# Nanobody substitutions at the surface of toxin YoeB

The target was toxin YoeB from Bacteria candidate phyla, a member of a family of toxin–antitoxin ribonucleases. The site combined a strand surface rich in hydrophobic and aromatic side chains with a charged loop and the polar end of the chain.

Target sequence: MINKIFTSPEVNKYLEKHNLIQYFKKSVQKLKNEQNTGLDFKKREPKSLNIWSFRITKKYRAWCKRENDILKIYLIDDHQ

Starting nanobody, numbered sequentially rather than by an antibody scheme: EVQLVESGGGLVQAGGSLRLSCVASGINHQPDVRAWYRQPPGNERDWVATILGNLTYYADSVKGRFTVSRDNAKNTLYLQMNSLEPEDTATYYCWDYWHEIWGQGTLVTVSS

A model of the two together, with the target as the first chain:
Amino acid sequence: MINKIFTSPEVNKYLEKHNLIQYFKKSVQKLKNEQNTGLDFKKREPKSLNIWSFRITKKYRAWCKRENDILKIYLIDDHQ
Amino acid sequence: EVQLVESGGGLVQAGGSLRLSCVASGINHQPDVRAWYRQPPGNERDWVATILGNLTYYADSVKGRFTVSRDNAKNTLYLQMNSLEPEDTATYYCWDYWHEIWGQGTLVTVSS
Repeated sequence: MINKIFTSPEVNKYLEKHNLIQYFKKSVQKLKNEQNTGLDFKKREPKSLNIWSFRITKKYRAWCKRENDILKIYLIDDHQ
Repeated sequence: EVQLVESGGGLVQAGGSLRLSCVASGINHQPDVRAWYRQPPGNERDWVATILGNLTYYADSVKGRFTVSRDNAKNTLYLQMNSLEPEDTATYYCWDYWHEIWGQGTLVTVSS
């Protein structure tokens, strides 16, 4: 269960620049409610790095690390 | 089509250095999450290094000897390999986490 999300100023600026704030908030709310359908929330290889990703939109993903119920968002990128 | 092309491999003496490049084509956005893997002769692919934005991670066997960097203007990921050992002999592959594709690989041979 995810209860808390941290974002950096760089991530916040990216979300604002690309008009993603509302989509990001919706994805975060789904994660907090354990409603992961369509988010593709998964831990990436190698598992020891603790790198996770989830969809914001069909075009954008968030990349994060997980510590228990906390996600720390490191970057947003888009699919070409 | 999206394609990754590795280059910079070759024959080098133990203790030497090489810089590998991974150039992406068919991608208009700079990849912020990529990895280097290597496949020694007769073995499976082993993870070498990953870049996540400005963060870098390394396998224990290469820490302190290898450095990942990128040039966003050239859409290129680099692997600087120093203090090379014969055990570093392998085909080195670039992996893009977003598109889930491999490059063709570049062969590195380290002689004693």

On the target, L49, I51, W63, Y74 and L75 supplied the nonpolar surface, K42 to P46 formed the loop, and D77 to Q80 ended the chain. All structures and outcomes here were computed, and none was measured. Each mutant was built on, and compared with, the best design up to that point, called the reference.

## Y97R+E100Y

In the binder's CDR3, Y97 lay against target R44 and W63 and hydrogen-bonded to the backbone of E45, while E100 formed salt bridges with target K42 and R44. The Y97R+E100Y mutant was predicted to bind far less avidly than the reference. It had no reliable pose. Adding a positive charge and removing a negative one beside a basic loop may both have contributed.

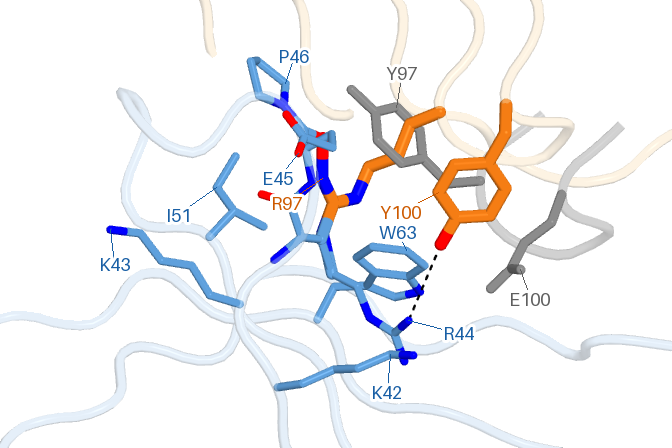
Y97R+E100Y near target K42, R44, E45 and W63, with old side chains gray, new ones orange and target residues blue. The close-ups each come from a single predicted structure, whose polar contacts are dashed; the text follows the consensus of the predictions, so the two can differ.

## Y97Q

Y97Q changed only the tyrosine, which also bonded to target R44 through its own backbone. Predicted binding was severely impaired, and the binder could not be placed with confidence. Glutamine can form hydrogen bonds but has no ring, so packing against target R44 and W63 probably mattered.

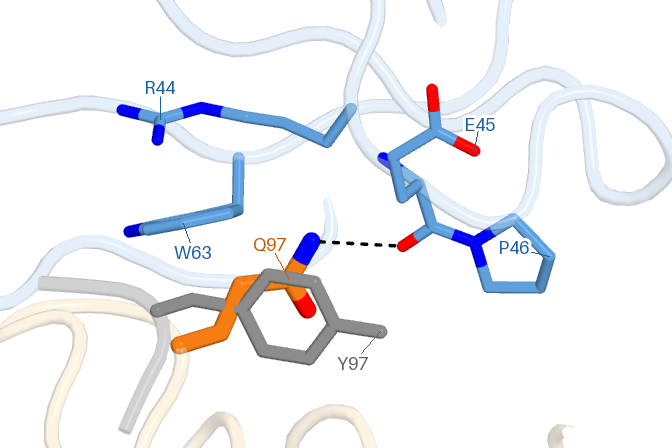
Y97Q beside target R44, E45, P46 and W63.

## Q30H+D32Y+Y57F

In CDR1, Q30 had no consistent partner and D32 rested on target L75. In CDR2, Y57 touched target L49 and hydrogen-bonded to K65. Carrying Q30H+D32Y+Y57F, the binder formed a stronger modelled interaction and became the reference.

H30 still lacked a partner, Y32 stayed on target L75, and F57 gave up the hydrogen bond while packing on target L49 and I51. Less polar side chains plausibly suited these aliphatic surfaces, although no single substitution could be credited.

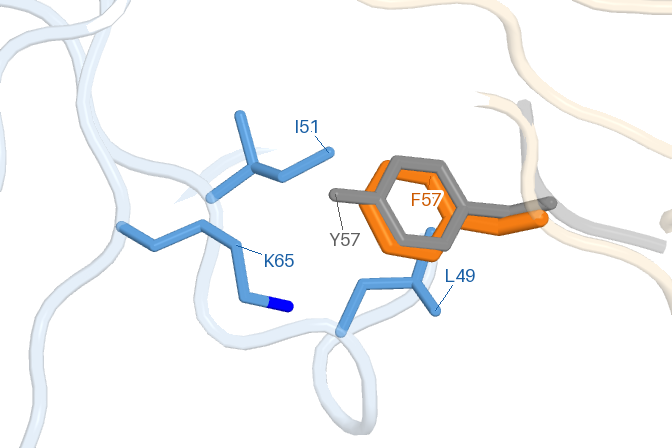
Y57F among target L49, I51 and K65.

## H99R

Binder H99 leaned on target H79. With H99R, the binder was expected to bind about as tightly, and the reference stood. Arginine kept that contact and added hydrogen bonds to target H79 and the backbone of Q80, while binder L52 left target Y74. Bonds at a chain end may gain little over bonds to water.

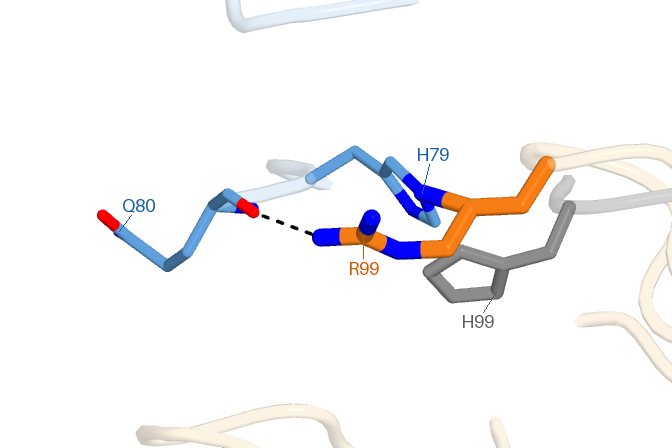
H99R beside target H79 and Q80.

## H29Y+H99Y+E100Y

Binder H29 grazed target D77 and D78, H99 touched target H79, and E100 paired with target K42 and R44. The calculations indicated that H29Y+H99Y+E100Y strongly disfavored complex formation. No dependable pose emerged. Loss of the salt bridges was a plausible cause, but the other two tyrosines could also have been responsible.

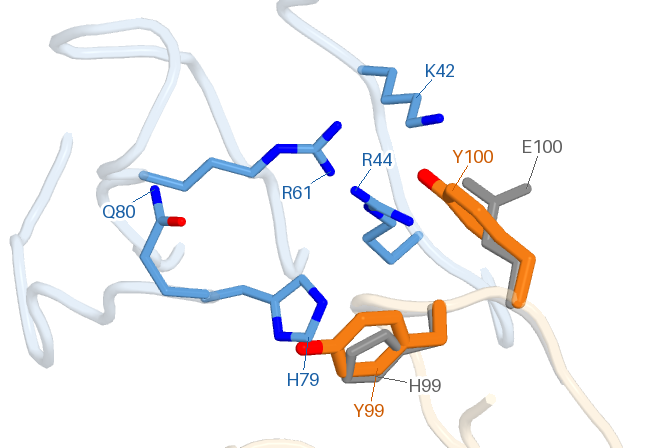
E100Y and H99Y laid onto the earlier design's pose, near target K42, R44, H79 and Q80.

## W98Y

Binder W98 spread across target K59, Y60, R61, W63 and D77 to H79. The W98Y mutant was predicted to bind less avidly than the reference. Tyrosine no longer reached target K59, Y60 or W63, and binder L52 traded target Y74 for L75. The substitution apparently surrendered packing while leaving a bulky ring among polar groups.

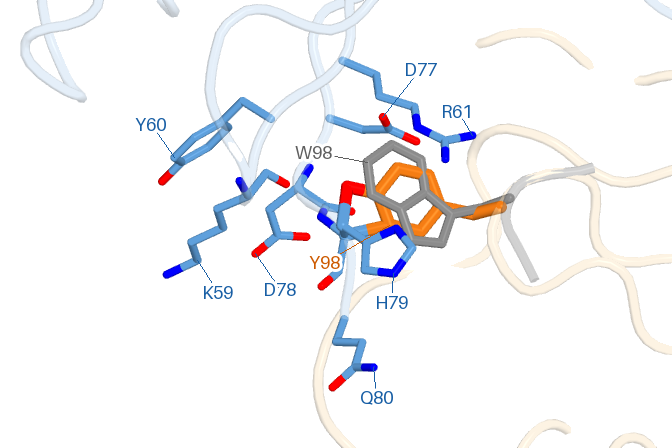
W98Y among target K59, Y60, R61, D77, D78 and H79.

## T50P+Y97F

Binder T50 touched target L49, and Y97 was held against target R44, E45 and W63. Modelled binding under T50P+Y97F was greatly impaired, with no trustworthy pose. Phenylalanine lacked the hydroxyl needed to bond to the backbone of target E45, but proline could equally have distorted the binder's strand.

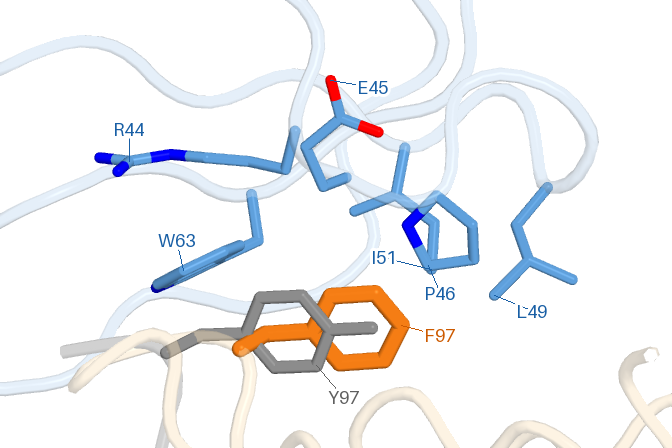
Y97F near target R44, E45, P46 and W63.

## Y32E+L55I+Y97T

Binder Y32 rested on target L75, L55 on target Y74, and Y97 on the basic loop and W63. Carrying Y32E+L55I+Y97T, the binder formed a much weaker predicted interaction.

I55 kept its partner, and T97 retained target R44 and W63 but lost E45. E32 now touched target D77 as well as L75, bringing like charges together. Either this repulsion or the missing tyrosine at 97 could have outweighed new contacts between binder H29 and target Q80.

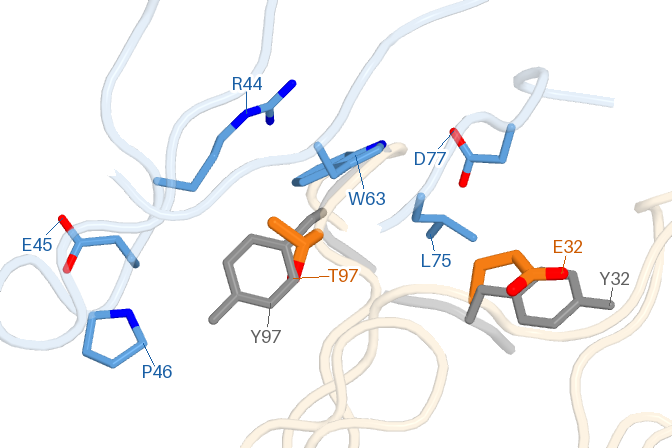
Y97T and Y32E with target R44, E45, W63, L75 and D77.

## I27Y+H29P+L52K

Binder I27 and H29 only brushed the end of the target chain, whereas L52 sat against target I51, W63 and Y74. With I27Y+H29P+L52K, the binder was expected to bind far less tightly. Its position was uncertain. A lysine on this hydrophobic patch, near target K65, was a likely liability, though the CDR1 substitutions may have added to the loss.

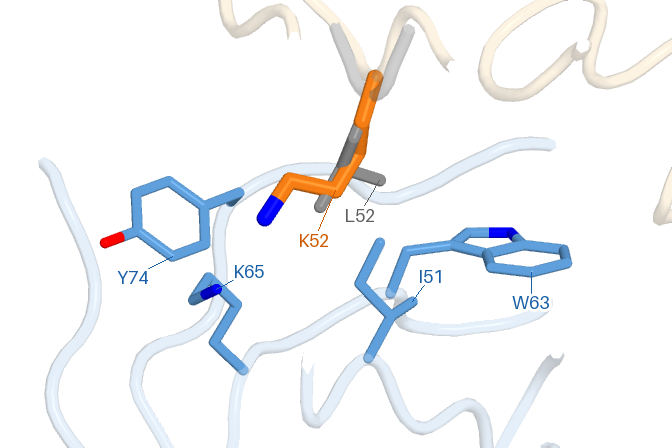
L52K laid onto the earlier design's pose, near target I51, W63, K65 and Y74.

## I27L+L55Y+W98T

Binder I27 skimmed target H79 and Q80, L55 touched target Y74, and W98 covered its broad patch around target R61 and D77. The calculations indicated that I27L+L55Y+W98T was roughly neutral toward complex formation, so the reference was retained.

L27 had no regular partner, and Y55 stayed on target Y74. T98 lost most of the tryptophan's packing but hydrogen-bonded to target D77 and, through its backbone, to R61. Polar bonds may have compensated for the ring, although the accompanying substitutions blurred this reading.

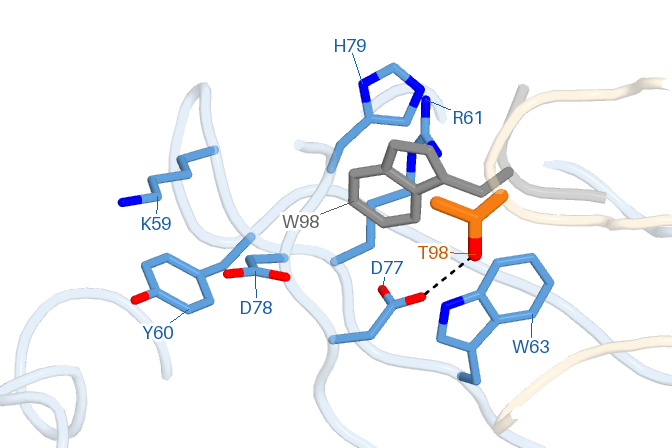
W98T among target R61, W63, D77 and H79.

## W98S

W98S replaced the same widely packed tryptophan with a still smaller side chain. This mutant was predicted to bind far more avidly and became the reference.

Serine hydrogen-bonded to target D77, and its backbone bonded to target H79. Elsewhere, binder V33 gained target L75 and L52 lost target W63. A small hydroxyl group probably satisfied the aspartate without crowding its neighbors. The tryptophan's extensive contacts had been a poor guide to its value.

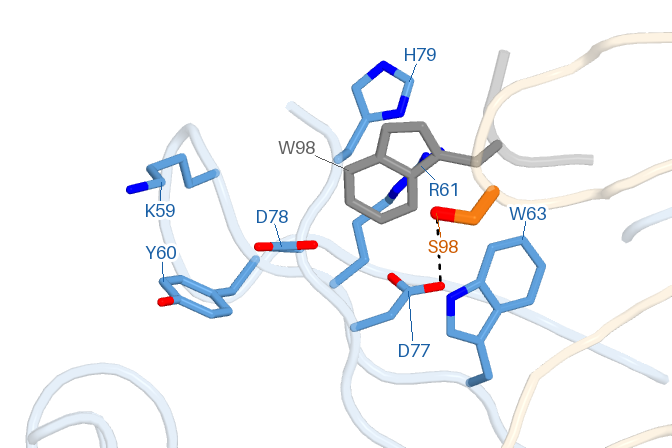
W98S among target R61, W63, D77 and H79.

## L52M+L55P

Binder L52 touched target I51 and Y74, and L55 also lay on Y74. Computed binding under L52M+L55P was impaired. Methionine reached further, adding target W63, C64 and K65, and proline kept Y74, but binder T50 lost target L49. The longer side chain or the rigid proline may have unsettled CDR2.

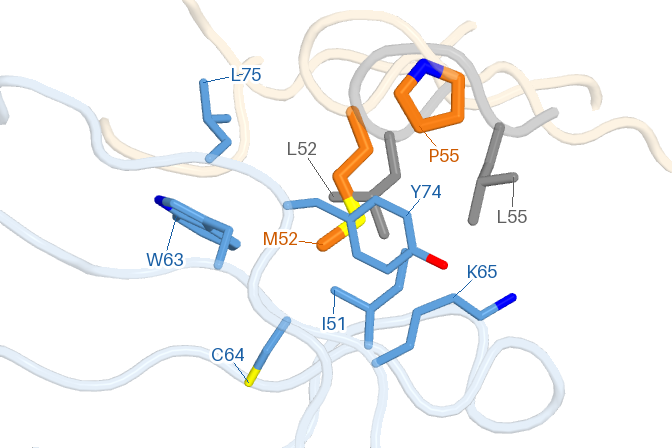
L52M+L55P against target I51, W63, C64, K65 and Y74.

## T50I+L52T+L55T

Binder T50, L52 and L55 together covered target L49, I51 and Y74. Carrying T50I+L52T+L55T, the binder formed a far weaker modelled interaction.

I50 touched target P46 instead of L49, T52 kept only Y74, and T55 had no lasting contact. Binder V33 and F57 also lost target L75 and K65, respectively. The short, polar threonines probably covered the hydrophobic surface poorly, though I50 may have shared the blame.

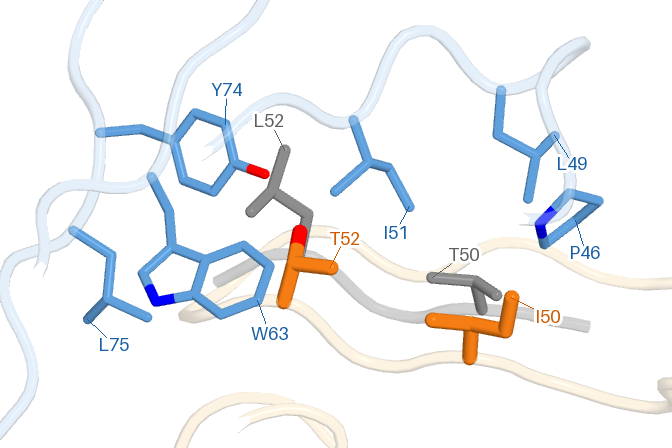
L52T and T50I near target P46, L49, I51 and Y74.

## H99R in the S98 background

With serine at 98, binder H99 made only glancing contact with target D78 and H79. With H99R, the binder was expected to bind about as tightly, and the reference was unchanged. Arginine hydrogen-bonded to the backbone of target D78, but an extra bond at this edge again seemed to count for little.

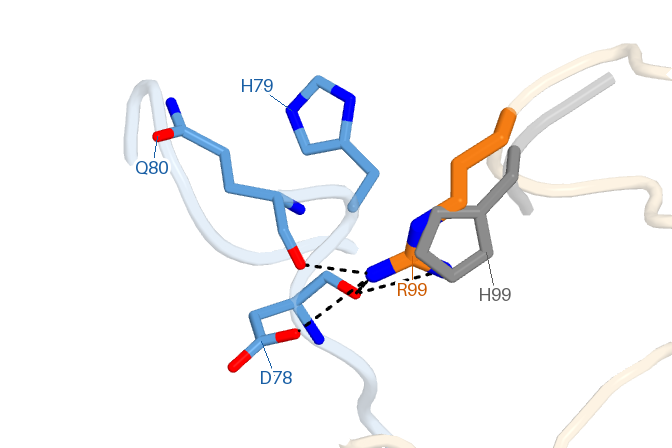
H99R beside target D78, H79 and Q80.

## Y32F+H99R

Binder Y32 only grazed target L75, and H99 lay loosely by target D78 and H79. The calculations indicated that Y32F+H99R favored complex formation, and this mutant became the reference.

F32 remained marginal to target L75, while R99 again bonded to the backbone of target D78. Binder L52 gained target W63, and L55 gained target K65. Because H99R alone had been neutral, the gain pointed to Y32F, by itself or with the arginine. The slight contact of F32 did not explain it.

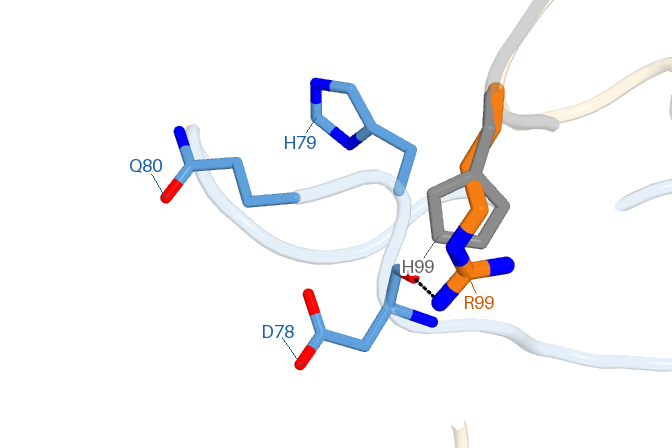
H99R, in the Y32F+H99R mutant, near target D78, H79 and Q80.

## G53V

Binder G53, lacking a side chain, scarcely reached target L75. The G53V mutant was predicted to bind more avidly and became the reference. Valine packed on target Y74 and L75, while binder L52 withdrew from target W63 and L75. A compact hydrophobic group probably filled space that glycine had left open.

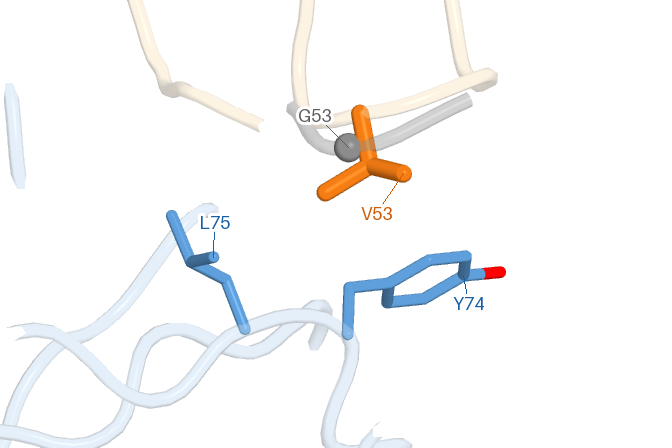
G53V against target Y74 and L75.

## L52F+S98Y

Binder L52 rested on target Y74, while S98 touched target W63 and hydrogen-bonded to D77. Predicted binding under L52F+S98Y was severely impaired.

F52 extended to target I51, W63, C64 and K65. Y98 packed widely and bonded to the backbones of target K59 and H79, but the bond to D77 disappeared. Binder V33, L55 and F57 each lost a contact, although F32 and Y97 gained some. The two rings may have crowded the interface, consistent with the earlier results for tyrosine at 98 and methionine at 52.

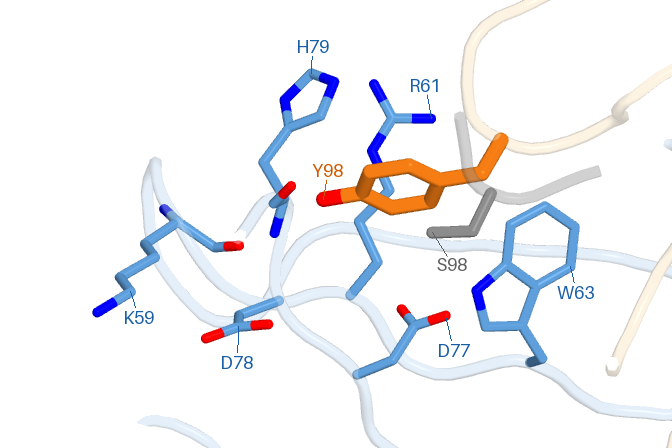
S98Y among target K59, R61, W63, D77, D78 and H79.

## The resulting design

The best design was the G53V mutant, which differed from the start by Q30H+D32F+G53V+Y57F+W98S+H99R. It was predicted to bind far more strongly than the start, with a confidently modelled interface.

Its sequence: EVQLVESGGGLVQAGGSLRLSCVASGINHHPFVRAWYRQPPGNERDWVATILVNLTFYADSVKGRFTVSRDNAKNTLYLQMNSLEPEDTATYYCWDYSREIWGQGTLVTVSS

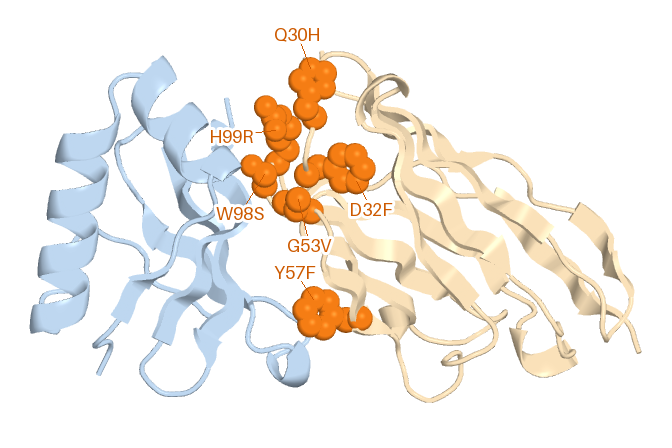
The whole final complex, with the target pale blue, the binder pale orange and the side chains that differ from the start as orange spheres.

## What YoeB wanted from a binder

The predictions favored hydrophobic cover for the target's nonpolar surface. Binder V33 met target W63 and L75, while L52, V53 and L55 gathered around target Y74. Binder W47, T50 and F57 covered target L49. Valine was preferable to glycine at 53, and phenylalanine suited 32 for reasons the contacts left unclear.

In CDR3, they favored tyrosine at 97, with its ring against target R44 and W63 and its hydroxyl bonded to the backbone of E45. Position 98 did best with serine, a small donor for target D77. Binder E100 supplied a salt bridge to target R44, though its contribution was never isolated. Histidine and arginine were both tolerated at 99, where arginine ultimately paired with target D78.

The predictions argued against replacing Y97 or placing large rings at 98. Less firmly, since these came only in combinations, they disfavored losing E100, introducing prolines into CDR1 or CDR2, and exchanging L52 for polar, charged or larger residues. Matching size and polarity to each patch served better than enlarging the area of contact.